User: The target is a GNAT family N-acetyltransferase from Ruoffia, and the binder is a nanobody, numbered sequentially.

Target sequence: MLINLVDKDPDVIKAVADLWLTVNLEVHDFVDPAYWTSHYDDVLSAFHEANMVLYQEDNRLLGFVGMTGDYIAGIFIEKESRHRGIGSQLLTYLKSQHKSLTLSVYSRNSQAIQFYKRHGFQFIEECLDEETQEREWLMTWTTT

Starting binder: EVQLVESGGGLVQAGGSLRLSCVASGITSSNRLMAWYRQPPGNERDWVATIYRSYTNYADSVKGRFTVSRDNAKNTLYLQMNSLEPEDTATYYCWDFKRAIWGQGTLVTVSS

Here is the predicted structure of the unmutated complex.
């Protein structure tokens, strides 16, 4: 079930940060693992300020999206819960709330790129993420 | 160590303009995901604008009046505020999402 996180309970924020770390270590394994682990505390602090939508079942966090305005800072789904349409449900919800959405995705993450294309996102530009030295695509979706 | 320093605040009459600056020091990369927030007296911090690469977006309350921009050569984020209203009175902060840091803030007071 989708939850707009309004009250920033520290236990919930920790669960979000832990999921962020786990997914990045797995999905972005072409980036030095030390990059992700060294940024954990910064990310934990940043999630206190981010707008987040959670997907939970039985008080378990299965996925989330972090937002600033209509920029998607990331969509993260627990590994064992993938292929259940959770990412699509999060995006469908966001599309109902926004006239446009923008995100960045590493160009080496082919699965995420295909997922966003299937959801109507279009390529805008490629740029270098200077901290990881990986190329990213900026992609956007706009309501018709 | 990354530090953010806001400046350009002050007292202005309604209908006036101000340009805020946020200078970033200690940064090893440019084109970072950055935002402006504001905290009205006695209230919580509110999002104002976000910038990343070619992406910009604004809170509804400031659309058409405020413009966020950046000068990567100077590591400086700007907020151009036009048609200021008394409800724009607040301390304005810049925010770096990756480092999760705030600047010290700059006070903007809009008199009627």
């Amino acid at each position: 079930m989708l939850i707009n996180l309004v009250d920033k309970d520290p236990d919930v924020i920790k669960a979000v940060a832990d999921l962020w770390l786990t997914v990045n270590l797995e999905v972005h394994d072409f980036v030095d693992p030390a990059y992700w682990t060294s940024h954990y505390d910064d990310v934990l602090s940043a999630f206190h300020e981010a707008n987040m939508v959670l997907y939970q079942e039985d008080n378990r966090l299965l996925g989330f999206v972090g937002m600033t305005g209509d920029y998607i800072a990331g969509i993260f789904i627990e590994k064992e819960s993938r292929h259940r349409g959770i990412g699509s449900q999060l995006l469908t919800y966001l599309k109902s709330q926004h006239k446009s959405l923008t995100l960045s995705v590493y160009s080496r993450n082919s699965q995420a790129i295909q997922f966003y294309k299937r959801h109507g996102f279009q390529f805008i530009e490629e740029c270098l993420d200077e901290e990881t030295q990986e190329r990213e695509w900026l992609m956007t979706w706009t309501t018709t | 160590e990354v530090q953010l320093v806001e400046s350009g605040g002050g007292l202005v009459q309604a209908g006036g303009s101000l340009r805020l600056s946020c200078v970033a020091s200690g940064i090893t990369s440019s084109n970072r995901l950055m935002a402006w927030y504001r905290q009205p007296p006695g209230n919580e911090r509110d999002w104002v604008a976000t910038i990343y690469r070619s992406y910009t977006n604004y809170a509804d309350s400031v659309k058409g009046r405020f413009t966020v921009s950046r000068d990567n050569a100077k590591n400086t984020l700007y907020l151009q505020m036009n048609s200021l209203e008394p409800e724009d009175t607040a301390t304005y902060y810049c925010w770096d999402f990756k480092r999760a840091i705030w600047g010290q803030g700059t006070l903007v007071t809009v008199s009627s």

Model: All structures and binding outcomes here are computed by a model, not measured.

User: Does Ala100Phe in the binder sacrifice binding strength?

Model: No, predicted strength improves, making this the reference. In CDR3, Ala100 rests against the target's Asp42, Ser45 and Ala46. Phe100 reaches the target's helical Trp20, His39 and Val43 instead, so the gain probably comes from covering aromatic and hydrophobic surface beyond a methyl group's reach.

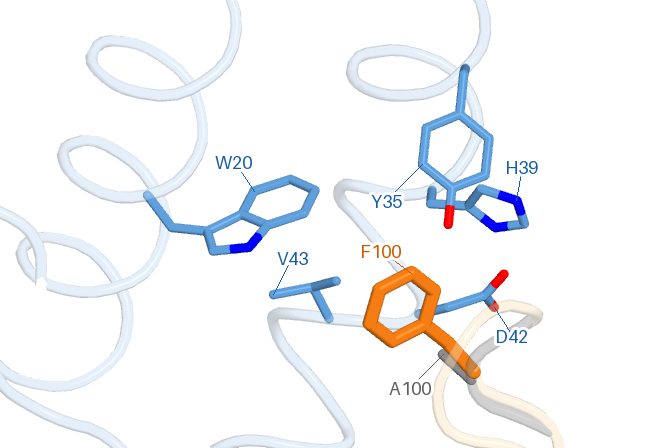
Ala100Phe near the target's Trp20, Tyr35, His39 and Val43, with the old side chain gray, the new one orange and target residues blue. Throughout, dashed lines are the polar contacts of just the one model drawn; the text follows the consensus of the predictions, so the two can differ.

User: Does Ser29Thr/Tyr55Val weaken or strengthen association with the target?

Model: It weakens it greatly in the prediction. In CDR2, Tyr55 hydrogen-bonds to the target's Asp70 and lies against Tyr71 and Thr102; the shorter valine trades these for the target's Leu138. Position 29, in CDR1, makes no lasting contact either way, and the two swaps' effects cannot be separated here.

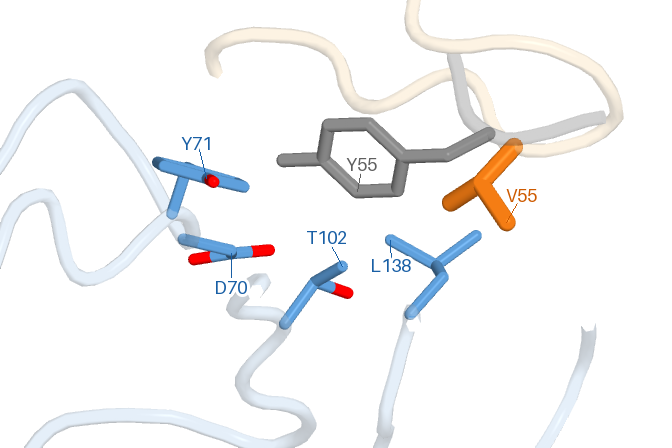
Tyr55Val with the target's Asp70, Tyr71, Thr102 and Leu138.

User: If Arg32Asn/Tyr55Leu were built, would it beat the reference?

Model: Probably not; it is expected to fall short. Neutral Asn32 gives up CDR1's salt bridge to the target's Glu131. Leu55 exchanges tyrosine's contacts for the target's Leu138, and the binder's Tyr52 loses its hydrogen bond to the target's Glu136. Either swap could be responsible.

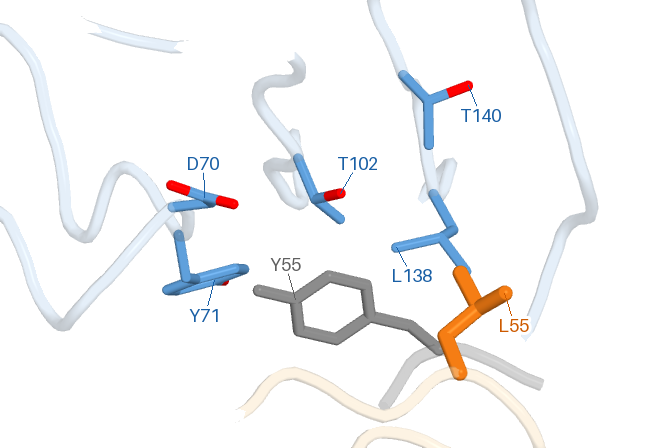
Tyr55Leu with the target's Asp70, Tyr71, Thr102, Leu138 and Thr140.

User: Is Trp95Leu better, worse or the same for binding?

Model: Worse, by prediction. Trp95, at the base of CDR3, leans on the target's helical Ala46, whereas leucine finds no stable partner. The broad indole ring may be needed to span that gap.

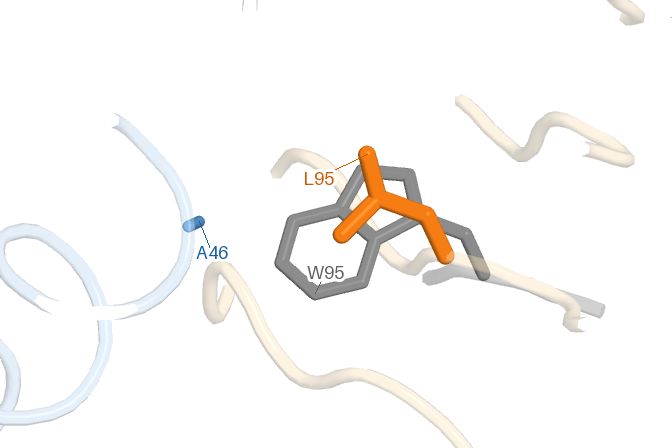
Trp95Leu beside the target's Ala46.

User: Does Phe97Asn hurt binding?

Model: No, modelled binding is essentially unchanged, and the reference keeps phenylalanine. That CDR3 ring sits against the target's Thr68, while asparagine only grazes Thr68, Tyr71 and Ala73. New contacts elsewhere may compensate, including a salt bridge from the binder's Arg45 to the target's Glu49.

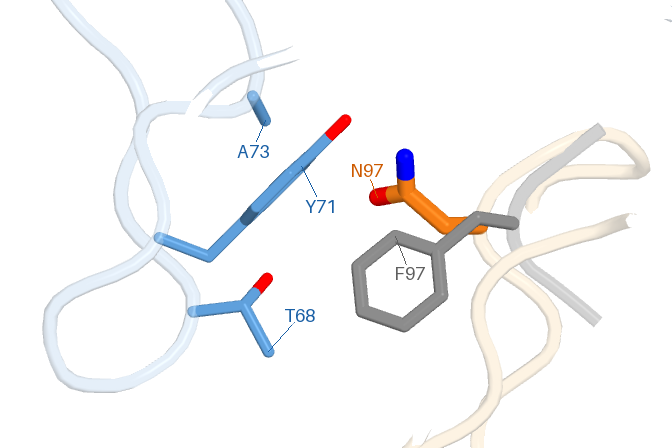
Phe97Asn with the target's Thr68, Tyr71 and Ala73.

User: Does Tyr52Val/Tyr55Leu cost binding strength?

Model: No, computed strength improves, and both CDR2 swaps enter the reference. Tyr52 touches the target's Cys127 and Leu138 and hydrogen-bonds to Glu136; Val52 meets the target's Tyr71 instead. Leu55 moves onto the target's Leu138, and the binder's Arg53 gains Leu138 too, plus a salt bridge to Glu136. Removing two bulky rings may let the loop settle differently against these strands. Leu55 also appears in a losing pair, so its value may depend on its neighbors.

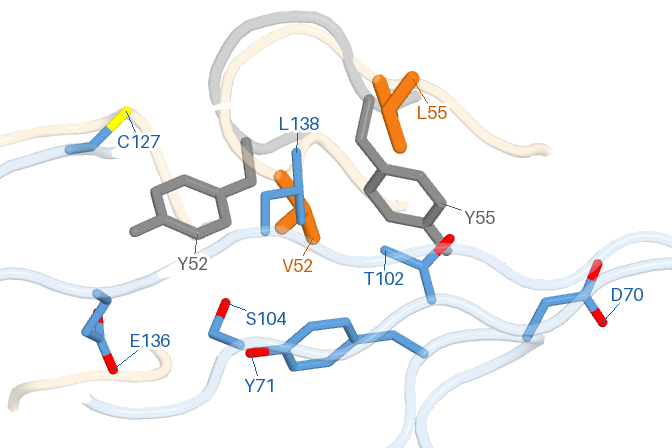
Tyr52Val/Tyr55Leu with the target's Asp70, Tyr71, Thr102, Cys127, Glu136 and Leu138.

User: Does Ser29Thr alone weaken or strengthen the association?

Model: It is predicted to weaken it. Ser29 only brushes the target's loop residue Glu130, and threonine makes no lasting contact. Farther away, the binder's Phe100 loses touch with the target's Tyr35. The local contacts do little to explain this result.

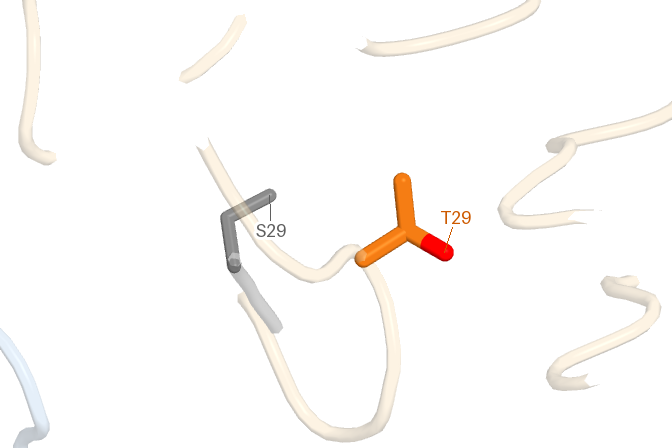
Ser29Thr, with no target residue close enough to be drawn.

User: Would a Phe100His variant outdo the reference?

Model: Probably not; it is expected to fall far short. Phe100 now nestles among the target's Trp20, Tyr35, His39 and Val43. Histidine keeps Val43 but otherwise retreats to the target's Asp42 and Ala46, much like the original alanine. A smaller, more polar ring seems a poor match for this patch.

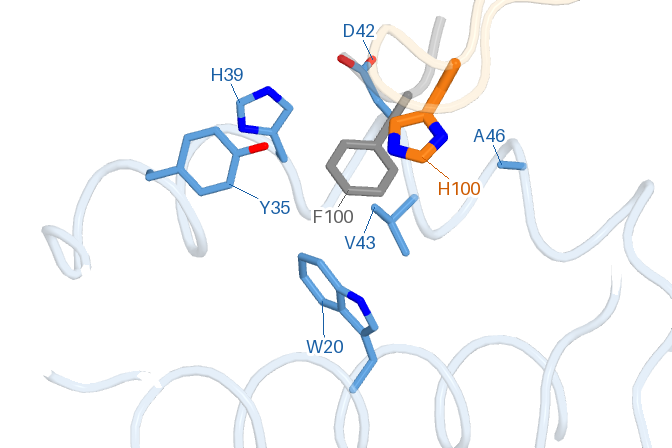
Phe100His with the target's Trp20, Tyr35, His39, Asp42, Val43 and Ala46.

User: How does Ser29Thr/Arg32Asn compare: better, worse or the same?

Model: Much worse, according to the model. Ser29 skims the target's Glu130, and Arg32 its Glu125 and Cys127; neither replacement holds a contact. The binder's Arg53 also loses the target's Glu136 and Leu138. The drop exceeds that of Ser29Thr alone, suggesting that Asn32 adds a cost, perhaps by removing positive charge near acidic residues.

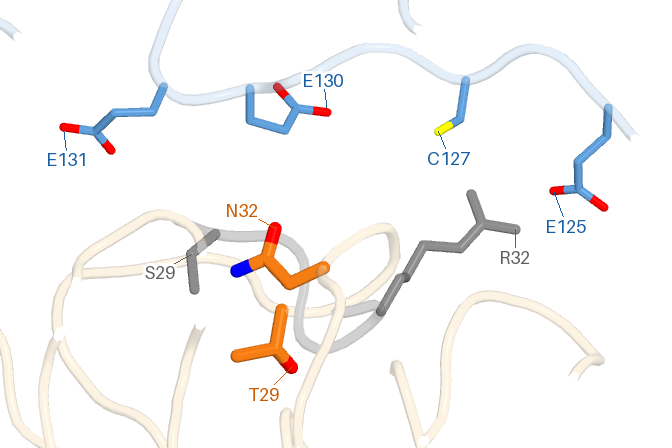
Ser29Thr/Arg32Asn with the target's Glu125, Cys127, Glu130 and Glu131.

User: Does Ser29Thr/Leu55Val harm binding?

Model: Yes, it hurts predicted binding. Val55 keeps leucine's contact with the target's Leu138 and adds Thr102, but the binder's Asn57 loses its hydrogen bond to the target's Asp70. Thr29 again has no partner. Since Ser29Thr is unfavorable by itself, valine cannot be singled out.

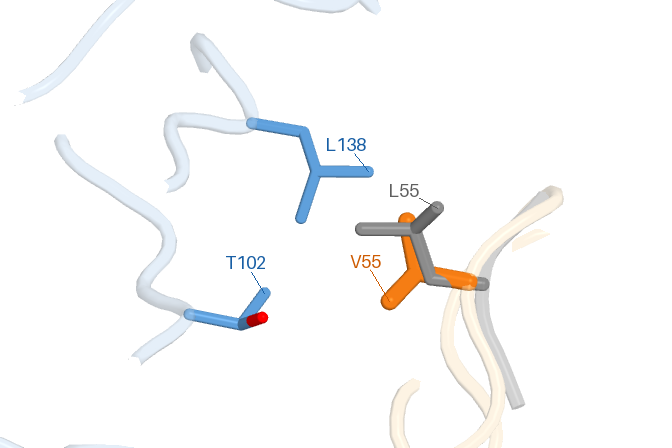
Leu55Val with the target's Thr102 and Leu138.

User: Does Ala35Ser/Ser54Phe give up binding strength?

Model: Yes, some computed strength is sacrificed. Ser35, in CDR1, turns alanine's faint contact with the target's Thr68 into a hydrogen bond. In CDR2, Phe54 replaces serine's hydrogen bond to the target's Glu125 with packing against Ile124, and neighboring Arg53 loses its bridge to the target's Glu136. A small hydroxyl may suit position 54 better, though neither swap is isolated.

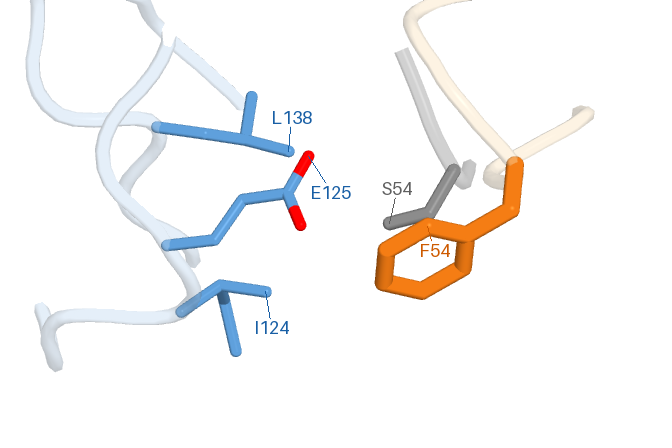
Ser54Phe with the target's Ile124, Glu125 and Leu138.

User: Is the association weaker or stronger with Arg32Lys/Lys98Leu?

Model: Far weaker, in the prediction. Lys98, in CDR3, forms salt bridges with the target's Asp129 and Glu136, and its backbone hydrogen-bonds to the target's Tyr35. Leucine retains only contact with the target's Glu131. Lys32 picks up a bridge to Asp129 that Arg32 lacks, but apparently cannot make up for an uncharged residue in this acidic site.

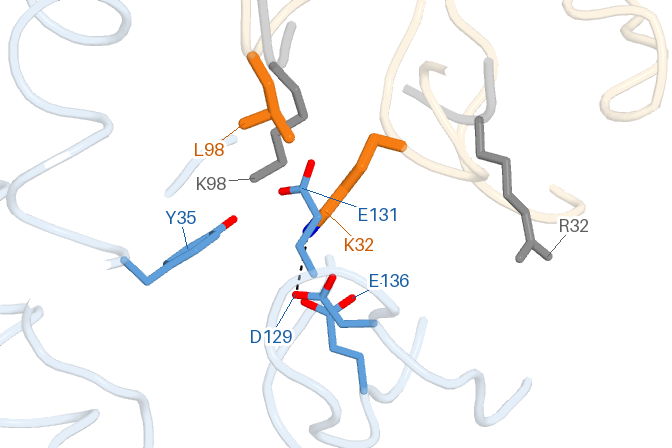
Arg32Lys/Lys98Leu with the target's Tyr35, Asp129, Glu131 and Glu136.

User: Assuming Ser30His/Thr50Ser were built, would it bind better than the reference?

Model: Probably not; it is predicted to trail by a wide margin. Ser30 in CDR1 lightly touches the target's Glu130, and Thr50 in CDR2 its Thr68 and Tyr71; both replacements lose contact. The binder's Tyr37 also loses a hydrogen bond to the target's Thr68, and Arg53 its bridge to Glu136. These residues may help position their neighbors, since their own contacts hardly explain the drop.

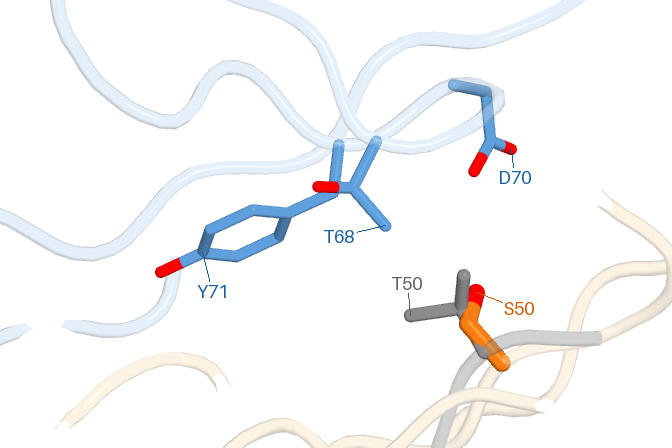
Thr50Ser with the target's Thr68, Asp70 and Tyr71.

User: Is Arg53Ile/Arg99Glu better, worse or level with the reference?

Model: Worse, as modelled. Ile53 still lies against the target's Cys127 and Leu138 and adds Glu125, but loses arginine's bonds to Glu136 and the Leu128 backbone. In CDR3, Glu99 replaces a salt bridge to the target's Glu131 with a nearby like charge. Lost polar bonds and repulsion could both contribute.

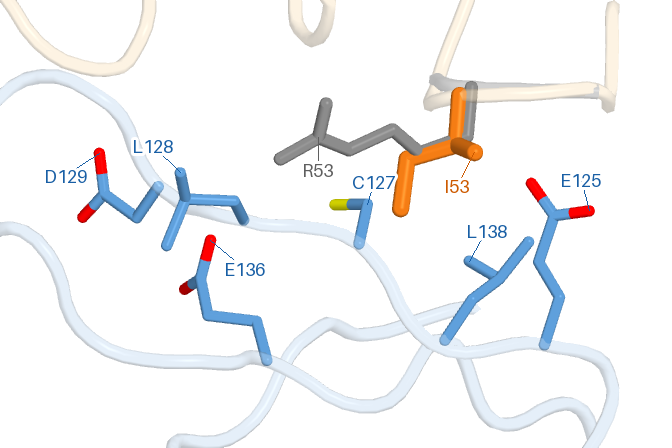
Arg53Ile with the target's Glu125, Cys127, Leu128, Asp129, Glu136 and Leu138.

User: Does Ile101Ser hurt binding?

Model: Yes, the model predicts it does. Ile101 in CDR3 just reaches the target's Asp42, while serine has no steady partner. The adjacent framework Trp102 also comes away from the target's Glu49, so isoleucine may support the end of the loop.

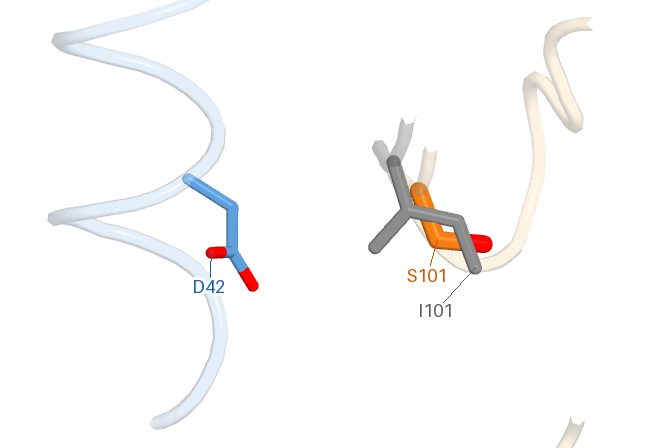
Ile101Ser beside the target's Asp42.

User: Does Leu55Asn/Trp95Ile sacrifice strength?

Model: Yes, a great deal of predicted strength is lost. Polar Asn55 leaves the target's Leu138 and scarcely meets Thr102, while Ile95 keeps only a trace of tryptophan's contact with the target's Ala46. Both reduce hydrophobic packing, and the change at 95 echoes Trp95Leu, but their shares are unknown.

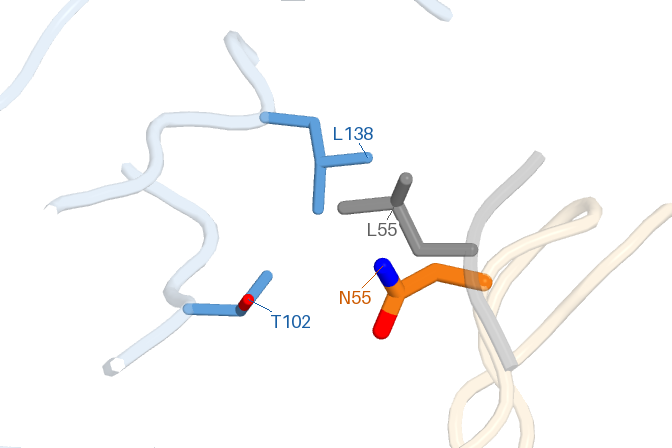
Leu55Asn with the target's Thr102 and Leu138.

User: Does Phe100Met loosen or tighten the association?

Model: It loosens it sharply in the model. Like histidine, methionine misses the target's Trp20, Tyr35 and His39, settling by Asp42, Val43 and Ala46. The binder's Lys98 also loses its backbone bond to the target's Tyr35. Hydrophobicity alone seems insufficient; phenylalanine's flat, nonpolar ring probably matters.

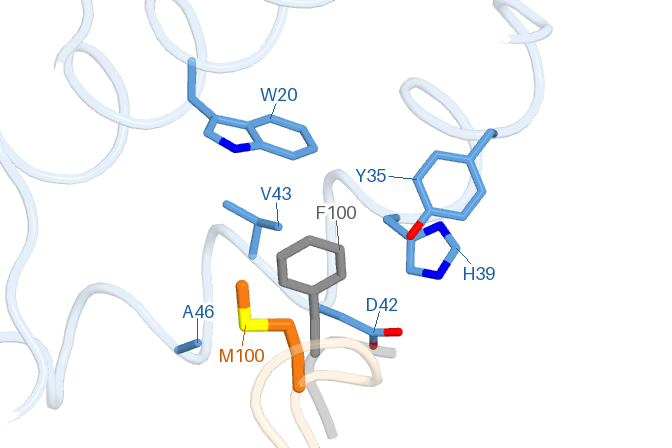
Phe100Met with the target's Trp20, Tyr35, His39, Asp42, Val43 and Ala46.

User: If Arg53Tyr/Lys98Arg were built, would it beat the reference?

Model: Most likely yes, by the prediction, so both swaps are kept. Arg98 preserves lysine's contacts, including the bridges to the target's Asp129 and Glu136, and its broader charged tip adds a hydrogen bond to the target's Ser104. Tyr53 gives up the target's Leu128 and Leu138 but keeps Cys127 and hydrogen-bonds to Glu136. The binder's Ser54 gains a backbone bond to the target's Glu125. The credit belongs to the pair.

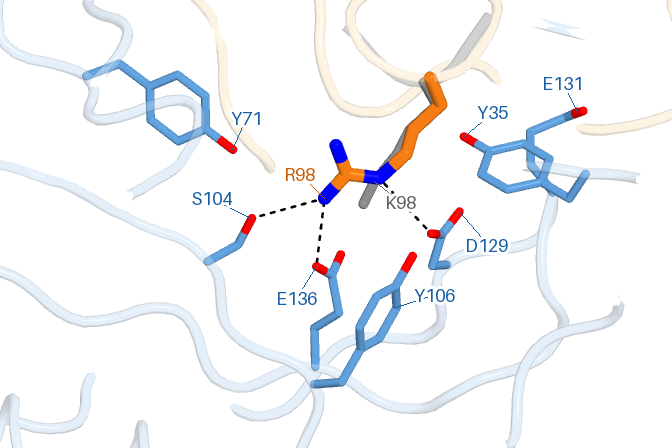
Lys98Arg with the target's Tyr35, Tyr71, Ser104, Tyr106, Asp129, Glu131 and Glu136.

User: Which design is best overall?

Model: The one carrying Tyr52Val/Arg53Tyr/Tyr55Leu/Lys98Arg/Ala100Phe, which is predicted to bind far better than the start, with a confidently modelled interface.

Final binder: EVQLVESGGGLVQAGGSLRLSCVASGITSSNRLMAWYRQPPGNERDWVATIVYSLTNYADSVKGRFTVSRDNAKNTLYLQMNSLEPEDTATYYCWDFRRFIWGQGTLVTVSS

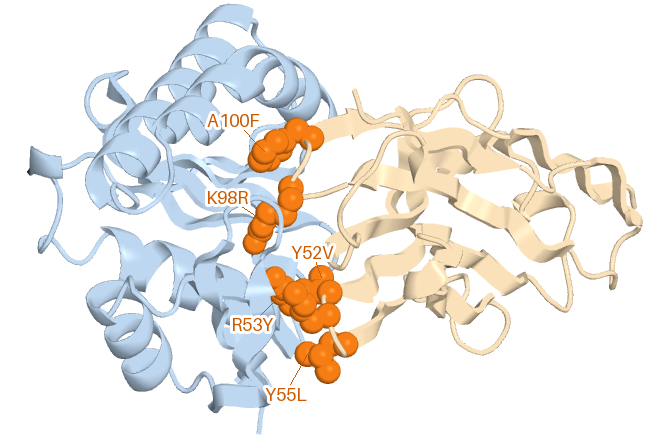
The final complex, with the target pale blue, the binder pale orange and the side chains that differ from the start as orange spheres.

User: What does this target want from a binder?

Model: On the target's helices, the predictions favor large aromatic side chains: Phe100 against Trp20, His39 and Val43, and Trp95 against Ala46. Single swaps support both. Ile101 is also worth keeping, whereas position 97 tolerates asparagine.

At the target's acidic Asp129, Glu131 and Glu136, they favor positive charge, supplied by the binder's Arg98 and Arg99. Along the target's strands, the preferred CDR2 combines compact hydrophobic residues, Val52 on Tyr71 and Leu55 on Leu138, with hydrogen bonding from Tyr53 to Glu136, Ser54 to Glu125 and Asn57 to Asp70. These preferences are less certain, resting on paired swaps and modelled contacts.

The predictions argue against histidine or methionine at binder position 100, aliphatic replacements for Trp95, and, more tentatively, neutralizing 98 or reversing the charge at 99. They also favor leaving Ser29, Ser30, Arg32 and Thr50 alone, since variants altering these lightly contacting residues all fare worse.